# Fitting a minibinder to an AraC effector-binding domain

This site asks a binder to handle several kinds of chemistry at once: a β-strand with backbone groups available for hydrogen bonding, nonpolar patches, and loops where charged residues lie beside a tryptophan. It belongs to an AraC effector-binding domain-containing protein from Pseudomonadota. All structures and outcomes here are computed predictions, with no binding measured.

Target sequence: MHISTVTLPEMKLAGLPLAGPLSDLEADMPDIWSTFLERESELGETNGLRYGVSLQDKHGVRIECIAAEVQDLNSLPPGMIGIRIPERRYAMLTHRGPVTRVQATYLTGYAAIEQLGMVQDEEGWRIERYDRRYTPALHDGNRPDNAYDILIPLL

Starting binder: NYSGATYIDKDGNVGLVIPIAKGNQEVIVPVDKAFLKFITEEERKELNKLLDEFAKVLGKDDEKSHELFVKALLIMIKVQKRMRKA

Computed backbone of the complex, before any changes:
Amino acid sequence: MHISTVTLPEMKLAGLPLAGPLSDLEADMPDIWSTFLERESELGETNGLRYGVSLQDKHGVRIECIAAEVQDLNSLPPGMIGIRIPERRYAMLTHRGPVTRVQATYLTGYAAIEQLGMVQDEEGWRIERYDRRYTPALHDGNRPDNAYDILIPLL
Amino acid sequence: NYSGATYIDKDGNVGLVIPIAKGNQEVIVPVDKAFLKFITEEERKELNKLLDEFAKVLGKDDEKSHELFVKALLIMIKVQKRMRKA
């Protein structure tokens, strides 16, 4: 597995939030993805990339947002929220294979971050970035050739 | 108008500003007529209380600031979920 560092410019994202314990998120996530894809046109022109943003992931409560990049955050559709993330560094790793195996990708990525002397920003938001290689609700999660990017914020 | 913790923009949206090592992360929640239709009086009072407390402790108590941010955002997400189902 390759891990790299990237600097992404400021991101403005808009999408559908969900919250609760992990089991509730897992149960709700398929419907949220389907709804987001149906409503994505309400955001105007997007770049074909979709994001899962982890806004909270501790104390037994998770908050995530399924989103696309937007030009501005002025006119958000009903039931959506906006997210602004400044330009910053990330460790980037790519999950490849069935999506049920992603935990192994995360474990390998965090170990590599430590081994390479990178320092995770614990206050930053983790991002999953989806494209034509795999997007939830569009592609079968069991395909061996699925891929998507994981972006872990660095200090 | 910006305070460094919360703001209300020209469209009535509520912004929650979270400092990080280099800059700020923001969550922006529309609080328009539709949102106000679905928030209960009890939720509105609690949300206002949480946002006021968040503004007071941000930059002074990181753990409390995060707790208040999460509680406020959970209320707003709950209201938005109600809106989406209507």

The 86-residue binder pairs its third strand with the target's strand and lays its third helix against the neighboring surface. Each step alters the parent sequence, the best design so far, and its changes are kept only if the result ranks better.

## The strand edge and surrounding loops

Step 1 combines Gln25→Ile in a loop, Pro30→Met in strand 3 and Ile77→Lys in helix 3, and is predicted to be strongly deleterious. In the parent sequence, Gln25 hydrogen-bonds to the target backbone at Glu123 and Trp125, Pro30 rests on target Leu76, and Ile77 covers target Pro17, Leu18 and Ala19. The variant cannot be placed reliably, so lost hydrogen bonds and a charge on a nonpolar patch are only possible causes.

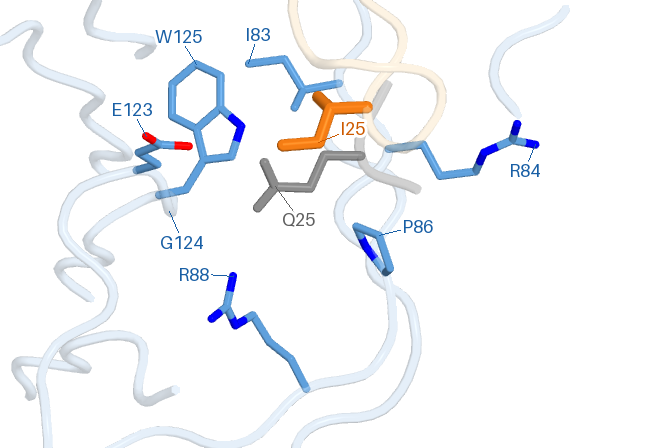
Gln25→Ile near target Glu123 and Trp125, with the old side chain gray, the new one orange and target residues blue. These views use one predicted model apiece and draw its polar contacts as dashes; the text counts only contacts that most of the models share.

Step 2, Asp11→Asn in a loop with Ala34→Glu in helix 1, is predicted to be neutral. Asn11 turns a glancing contact with target Asn74 into a hydrogen bond to its backbone, while position 34 has no lasting partner either way. An extra hydrogen bond need not help, perhaps because it replaces one to water.

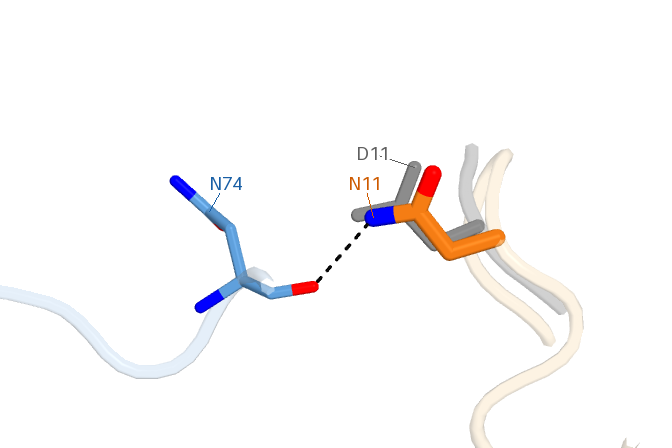
Asp11→Asn beside target Asn74.

Step 3 makes Asp11→Ser and, in helix 3, Asp62→Thr and Ile77→Tyr. It ranks worse. Ser11 also bonds to the backbone of target Asn74, Thr62 grazes target Glu123, and Tyr77 covers the same three residues as isoleucine. The larger ring may fit less well, but the contacts do not explain the decline.

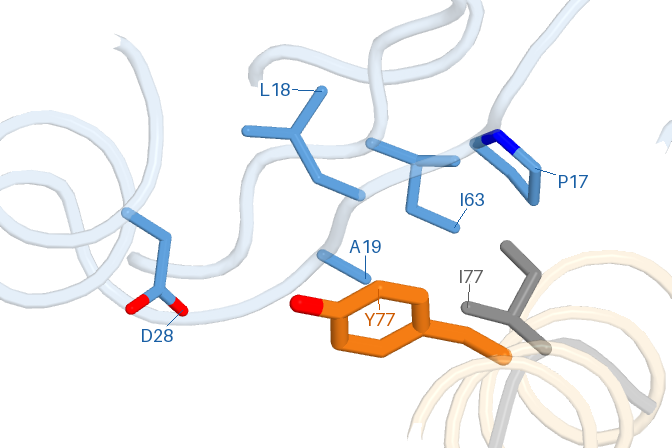
Ile77→Tyr with target Pro17, Leu18 and Ala19.

With Gln25→Trp, Pro30→Leu and His66→Ser in step 4, predicted affinity decreases. Trp25 spreads across target Ile85, Pro86, Arg88, Gly124 and Trp125, and Leu30 adds target Ser75. However, glutamine's hydrogen bonds disappear, as does the one from His66 in helix 3 to target Gln56. Broader packing may not repay those polar losses.

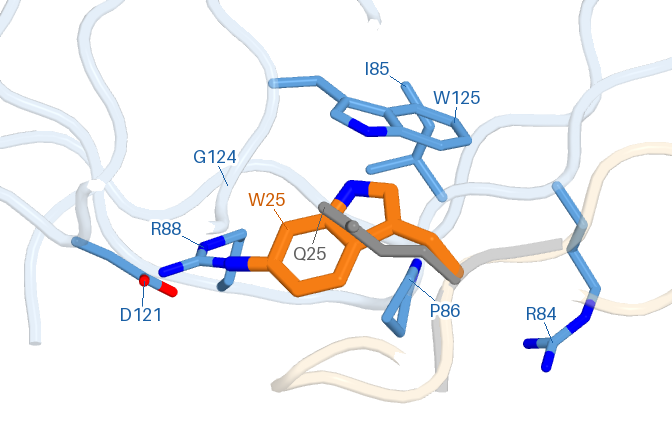
Gln25→Trp among target Pro86, Arg88 and Trp125.

## The face of helix 3

Step 5 introduces Leu73→Ile, Leu74→Gln and Arg84→His along the binder's helix 3, and underperforms in silico. Ile73 still meets target Ile63, but Gln74 loses that residue and holds only target Val61. His84 exchanges arginine's bonds to the target backbone at Pro17 and Gly79 for one to target Arg39. Either the thinner nonpolar contact or this exchange could be responsible.

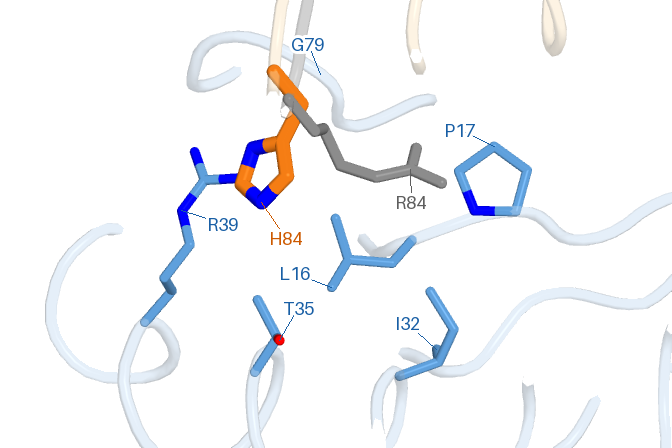
Binder Arg84→His near target Pro17, Arg39 and Gly79.

Gln80→Glu and Met83→Gln, near the helix's end, make step 6 less likely to bind, by the model. The hydrogen bond from position 80 shifts along the target backbone from Met80 to Gly79, and binder Arg84 loses its own bond there. Gln83 stays on target Pro78, although an amide probably suits that nonpolar ring less well.

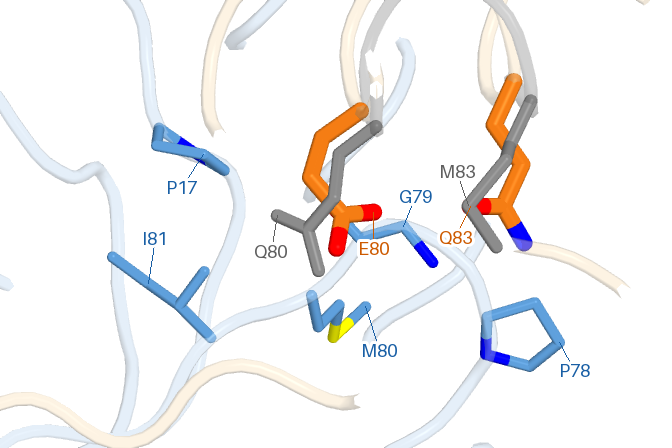
Gln80→Glu and Met83→Gln beside target Pro78, Gly79 and Met80.

Step 7 brings Gly15→Met in strand 2, Gly23→Ala in a loop and Gln80→Met. Predicted affinity increases, and this becomes the parent sequence. Neither glycine had a stable contact, whereas Met15 lies against target Ser75 and Leu76, and Ala23 meets target Glu123. Binder Met80 gives up a hydrogen bond and nestles against target Pro17, Gly79 and Ile81, while binder Arg84 trades its backbone bonds for contact with target Ile32. Added packing plausibly outweighs the lost bonds, though no single change can be credited.

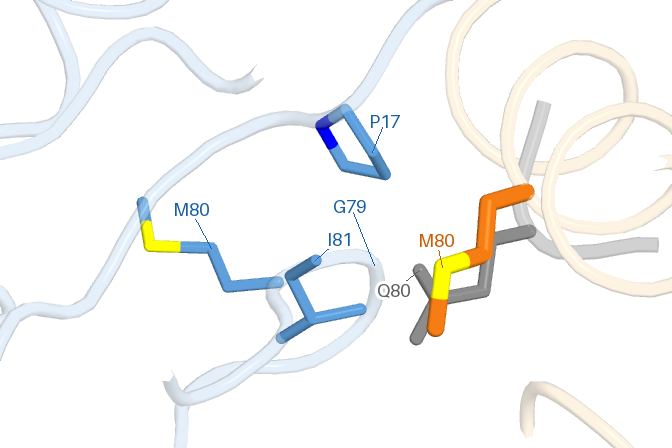
Gln80→Met with target Pro17, Gly79 and Ile81.

In step 8, Met15→Ala, Leu74→Gln and Arg84→His are together predicted to be deleterious. Ala15 no longer reaches target Ser75 and Leu76, Gln74 again loses target Ile63, and position 84 moves from target Ile32 and Thr35 to Gly79. Reduced nonpolar contact is a reasonable explanation.

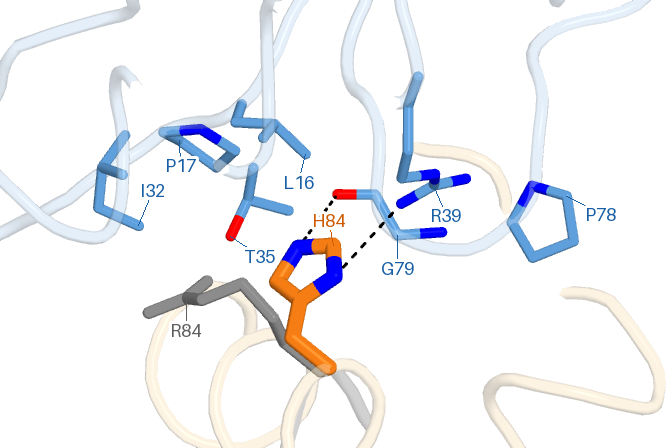
Binder Arg84→His near target Ile32, Thr35 and Gly79.

## The paired strands and adjacent packing

Step 9 tries Glu26→Val in strand 3, Asp32→Phe in a loop and Met83→Val, and ranks far worse. Val26 preserves backbone pairing with target Arg84 but cannot form glutamate's salt bridge to it. Phe32 and Val83 both touch target Pro78, while binder Met15 and Met80 lose target Ser75 and Pro17, respectively. The missing charge pair is one likely contributor.

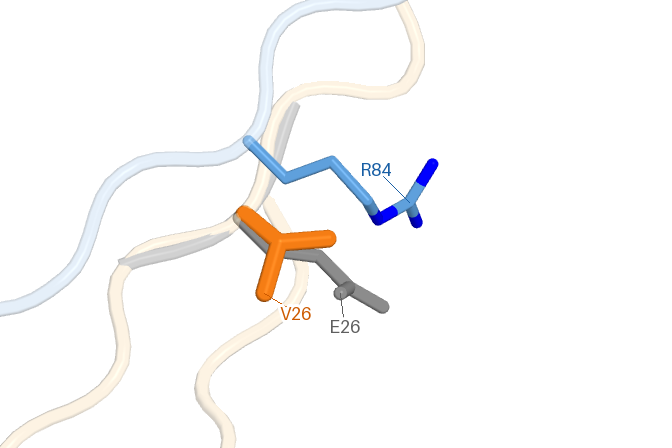
Glu26→Val opposite target Arg84.

Step 10 pairs Glu26→Lys with Ile77→Glu, and predicted affinity decreases. Backbone pairing survives, but Lys26 puts a positive charge near target Arg84. Glu77 keeps isoleucine's nonpolar partners, which offer its charge little compensation for leaving water. Both mismatches may matter.

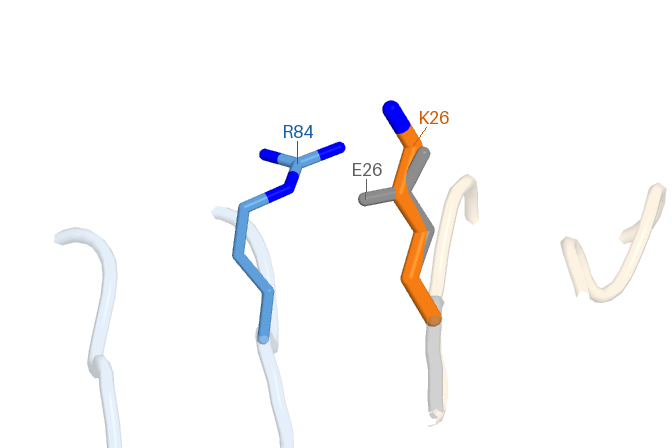
Glu26→Lys opposite target Arg84.

Asp9→Leu in strand 1 and Val27→Asp in strand 3 leave step 11 much less likely to bind, by the model. Asp9 had brushed target Asn74 and Ser75, and Val27 had leaned on target Trp125. Neither replacement holds a contact, and the binder sits differently on the target. A carboxylate may be poorly tolerated where valine met the aromatic ring.

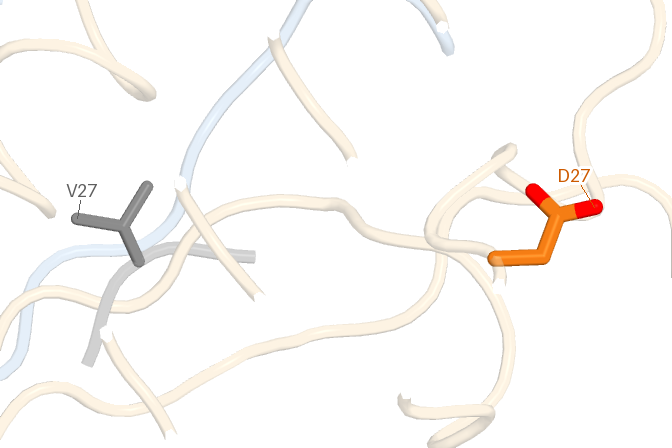
Val27→Asp with the old binder overlaid on the new pose and no target residue close enough to draw.

Step 12 changes helix 3 through Leu73→Tyr and Ile77→Leu, and ranks worse. Tyr73 reaches target Pro17 and Ile81 as well as Ile63, and Leu77 retains the old partners. Nearby, however, binder Val70 shifts from target Gln56 to Ile63, and binder Leu74 loses target Val61. The new shapes may disturb how the helix sits.

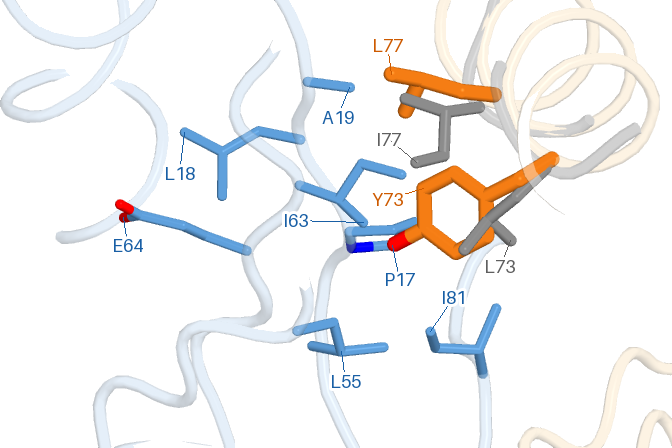
Binder Leu73→Tyr and Ile77→Leu near target Pro17, Ala19, Ile63 and Ile81.

Step 13, with Gln25→Leu, Ile28→Val in strand 3 and Met80→Ser, underperforms in silico. Leu25 contacts target Ile85, Pro86 and Trp125 without glutamine's hydrogen bonds. Val28 keeps both the contact with target Leu73 and the backbone pairing with target Gly82. Ser80 bonds to the backbone of target Gly79 but loses target Ile81. The contacts suggest costs at positions 25 and 80.

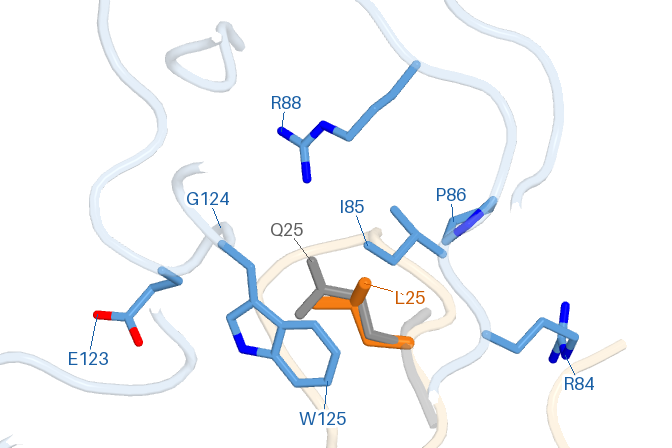
Gln25→Leu among target Ile85, Pro86 and Trp125.

Step 14 combines Asp9→Asn, Ala21→His in a loop and Val27→Pro. Predicted affinity decreases sharply. Asn9 gains a bond to the backbone of target Asn74, His21 finds no regular partner, and Pro27 still touches target Trp125. Yet binder Tyr7, Met15 and Glu26 each lose a contact. Proline restricts the backbone and lacks an amide hydrogen, so it may distort strand 3.

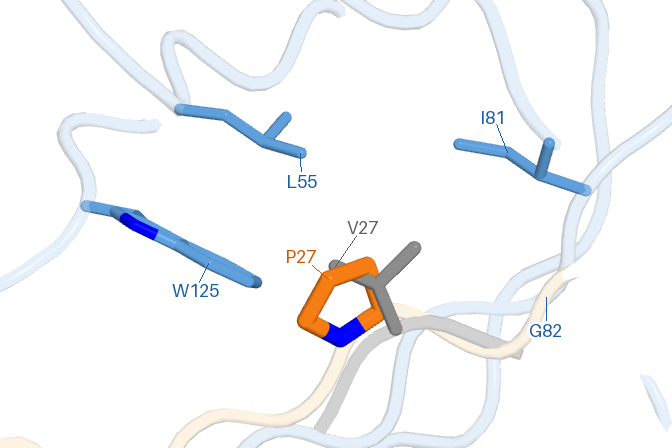
Val27→Pro near target Leu55, Ile81, Gly82 and Trp125.

## Around the target's tryptophan and the interface rim

Step 15 makes Ile20→Thr in a loop and Lys56→Glu in helix 2. It outperforms the parent sequence in silico, and both changes are kept. Thr20 touches target Trp125, as isoleucine did, while position 56 remains without a stable contact. Binder Lys22 gains a salt bridge to target Asp121, though it also approaches the like charge of target Arg88. Binder Gln25 gains target Pro86 and loses its hydrogen bond to target Trp125. The loop may settle more favorably, but the two changes cannot be separated.

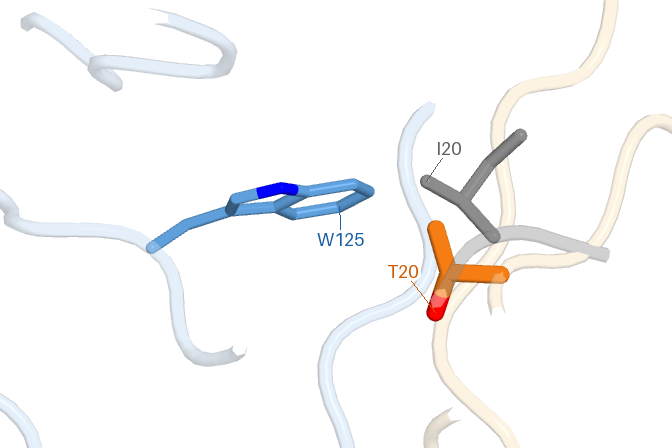
Ile20→Thr beside target Trp125.

In step 16, Glu26→Ala, Val27→Thr and Leu73→Tyr rank far worse. The original residues supplied the salt bridge to target Arg84 and packing against target Ile81, Trp125 and Ile63. No dependable arrangement emerges for the variant, so any explanation is tentative: it removes a charge, adds polarity to the strand and enlarges a helix residue all at once.

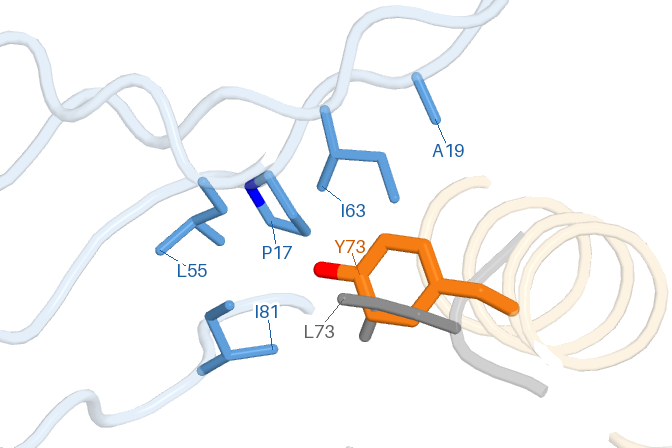
Binder Leu73→Tyr near target Pro17, Ile63 and Ile81.

Step 17 joins Val14→Pro in strand 2 with Ala34→Glu and is predicted to be deleterious. Neither position engages the target steadily before or after, yet binder Tyr7 loses its contacts with target Leu73 and Asn74, even as binder Lys10 and Met15 gain others. Because Ala34→Glu belonged to the neutral step 2, strand distortion by proline is the likelier cause.

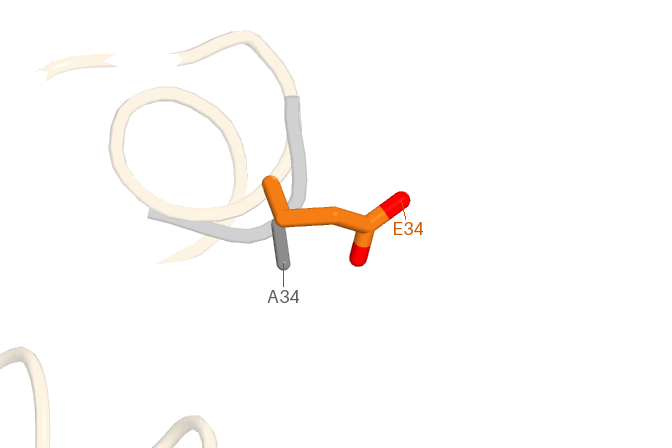
Ala34→Glu, with no target residue near enough to show.

## The whole interface

The best design comes from step 15 and ranks far better than the start. It carries Gly15→Met, Ile20→Thr, Gly23→Ala, Lys56→Glu and Gln80→Met.

Final binder: NYSGATYIDKDGNVMLVIPTAKANQEVIVPVDKAFLKFITEEERKELNKLLDEFAEVLGKDDEKSHELFVKALLIMIKVMKRMRKA

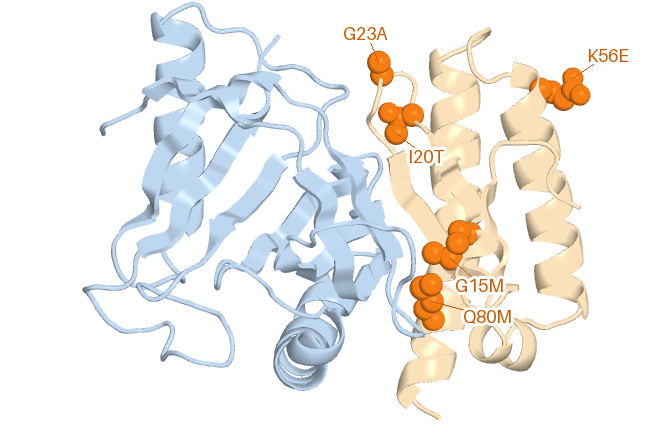
The final complex, with the target pale blue, the binder pale orange and side chains that differ from the start as orange spheres.

The predictions favor a binder whose strand 3 pairs with the target backbone at Gly82 and Arg84, with an acidic residue at 26 facing that arginine and branched nonpolar residues at 27 and 28. On helix 3, they favor aliphatic side chains: leucines at 73 and 74 against target Ile63 and Val61, isoleucine at 77 over target Pro17 to Ala19, and methionine at 80 reaching target Ile81. At the rim, the preferred design has Met15 against target Ser75 and Leu76, Thr20 against target Trp125, and a hydrogen-bonding Gln25 at the backbone of target Glu123.

Because changes came in groups, these preferences are inferences. The predictions argue against proline within the binder's strands, charges at 27 or 77, tyrosine at 73 or 77, a polar residue at 74, and giving up Glu26 or Gln25 for a nonpolar side chain.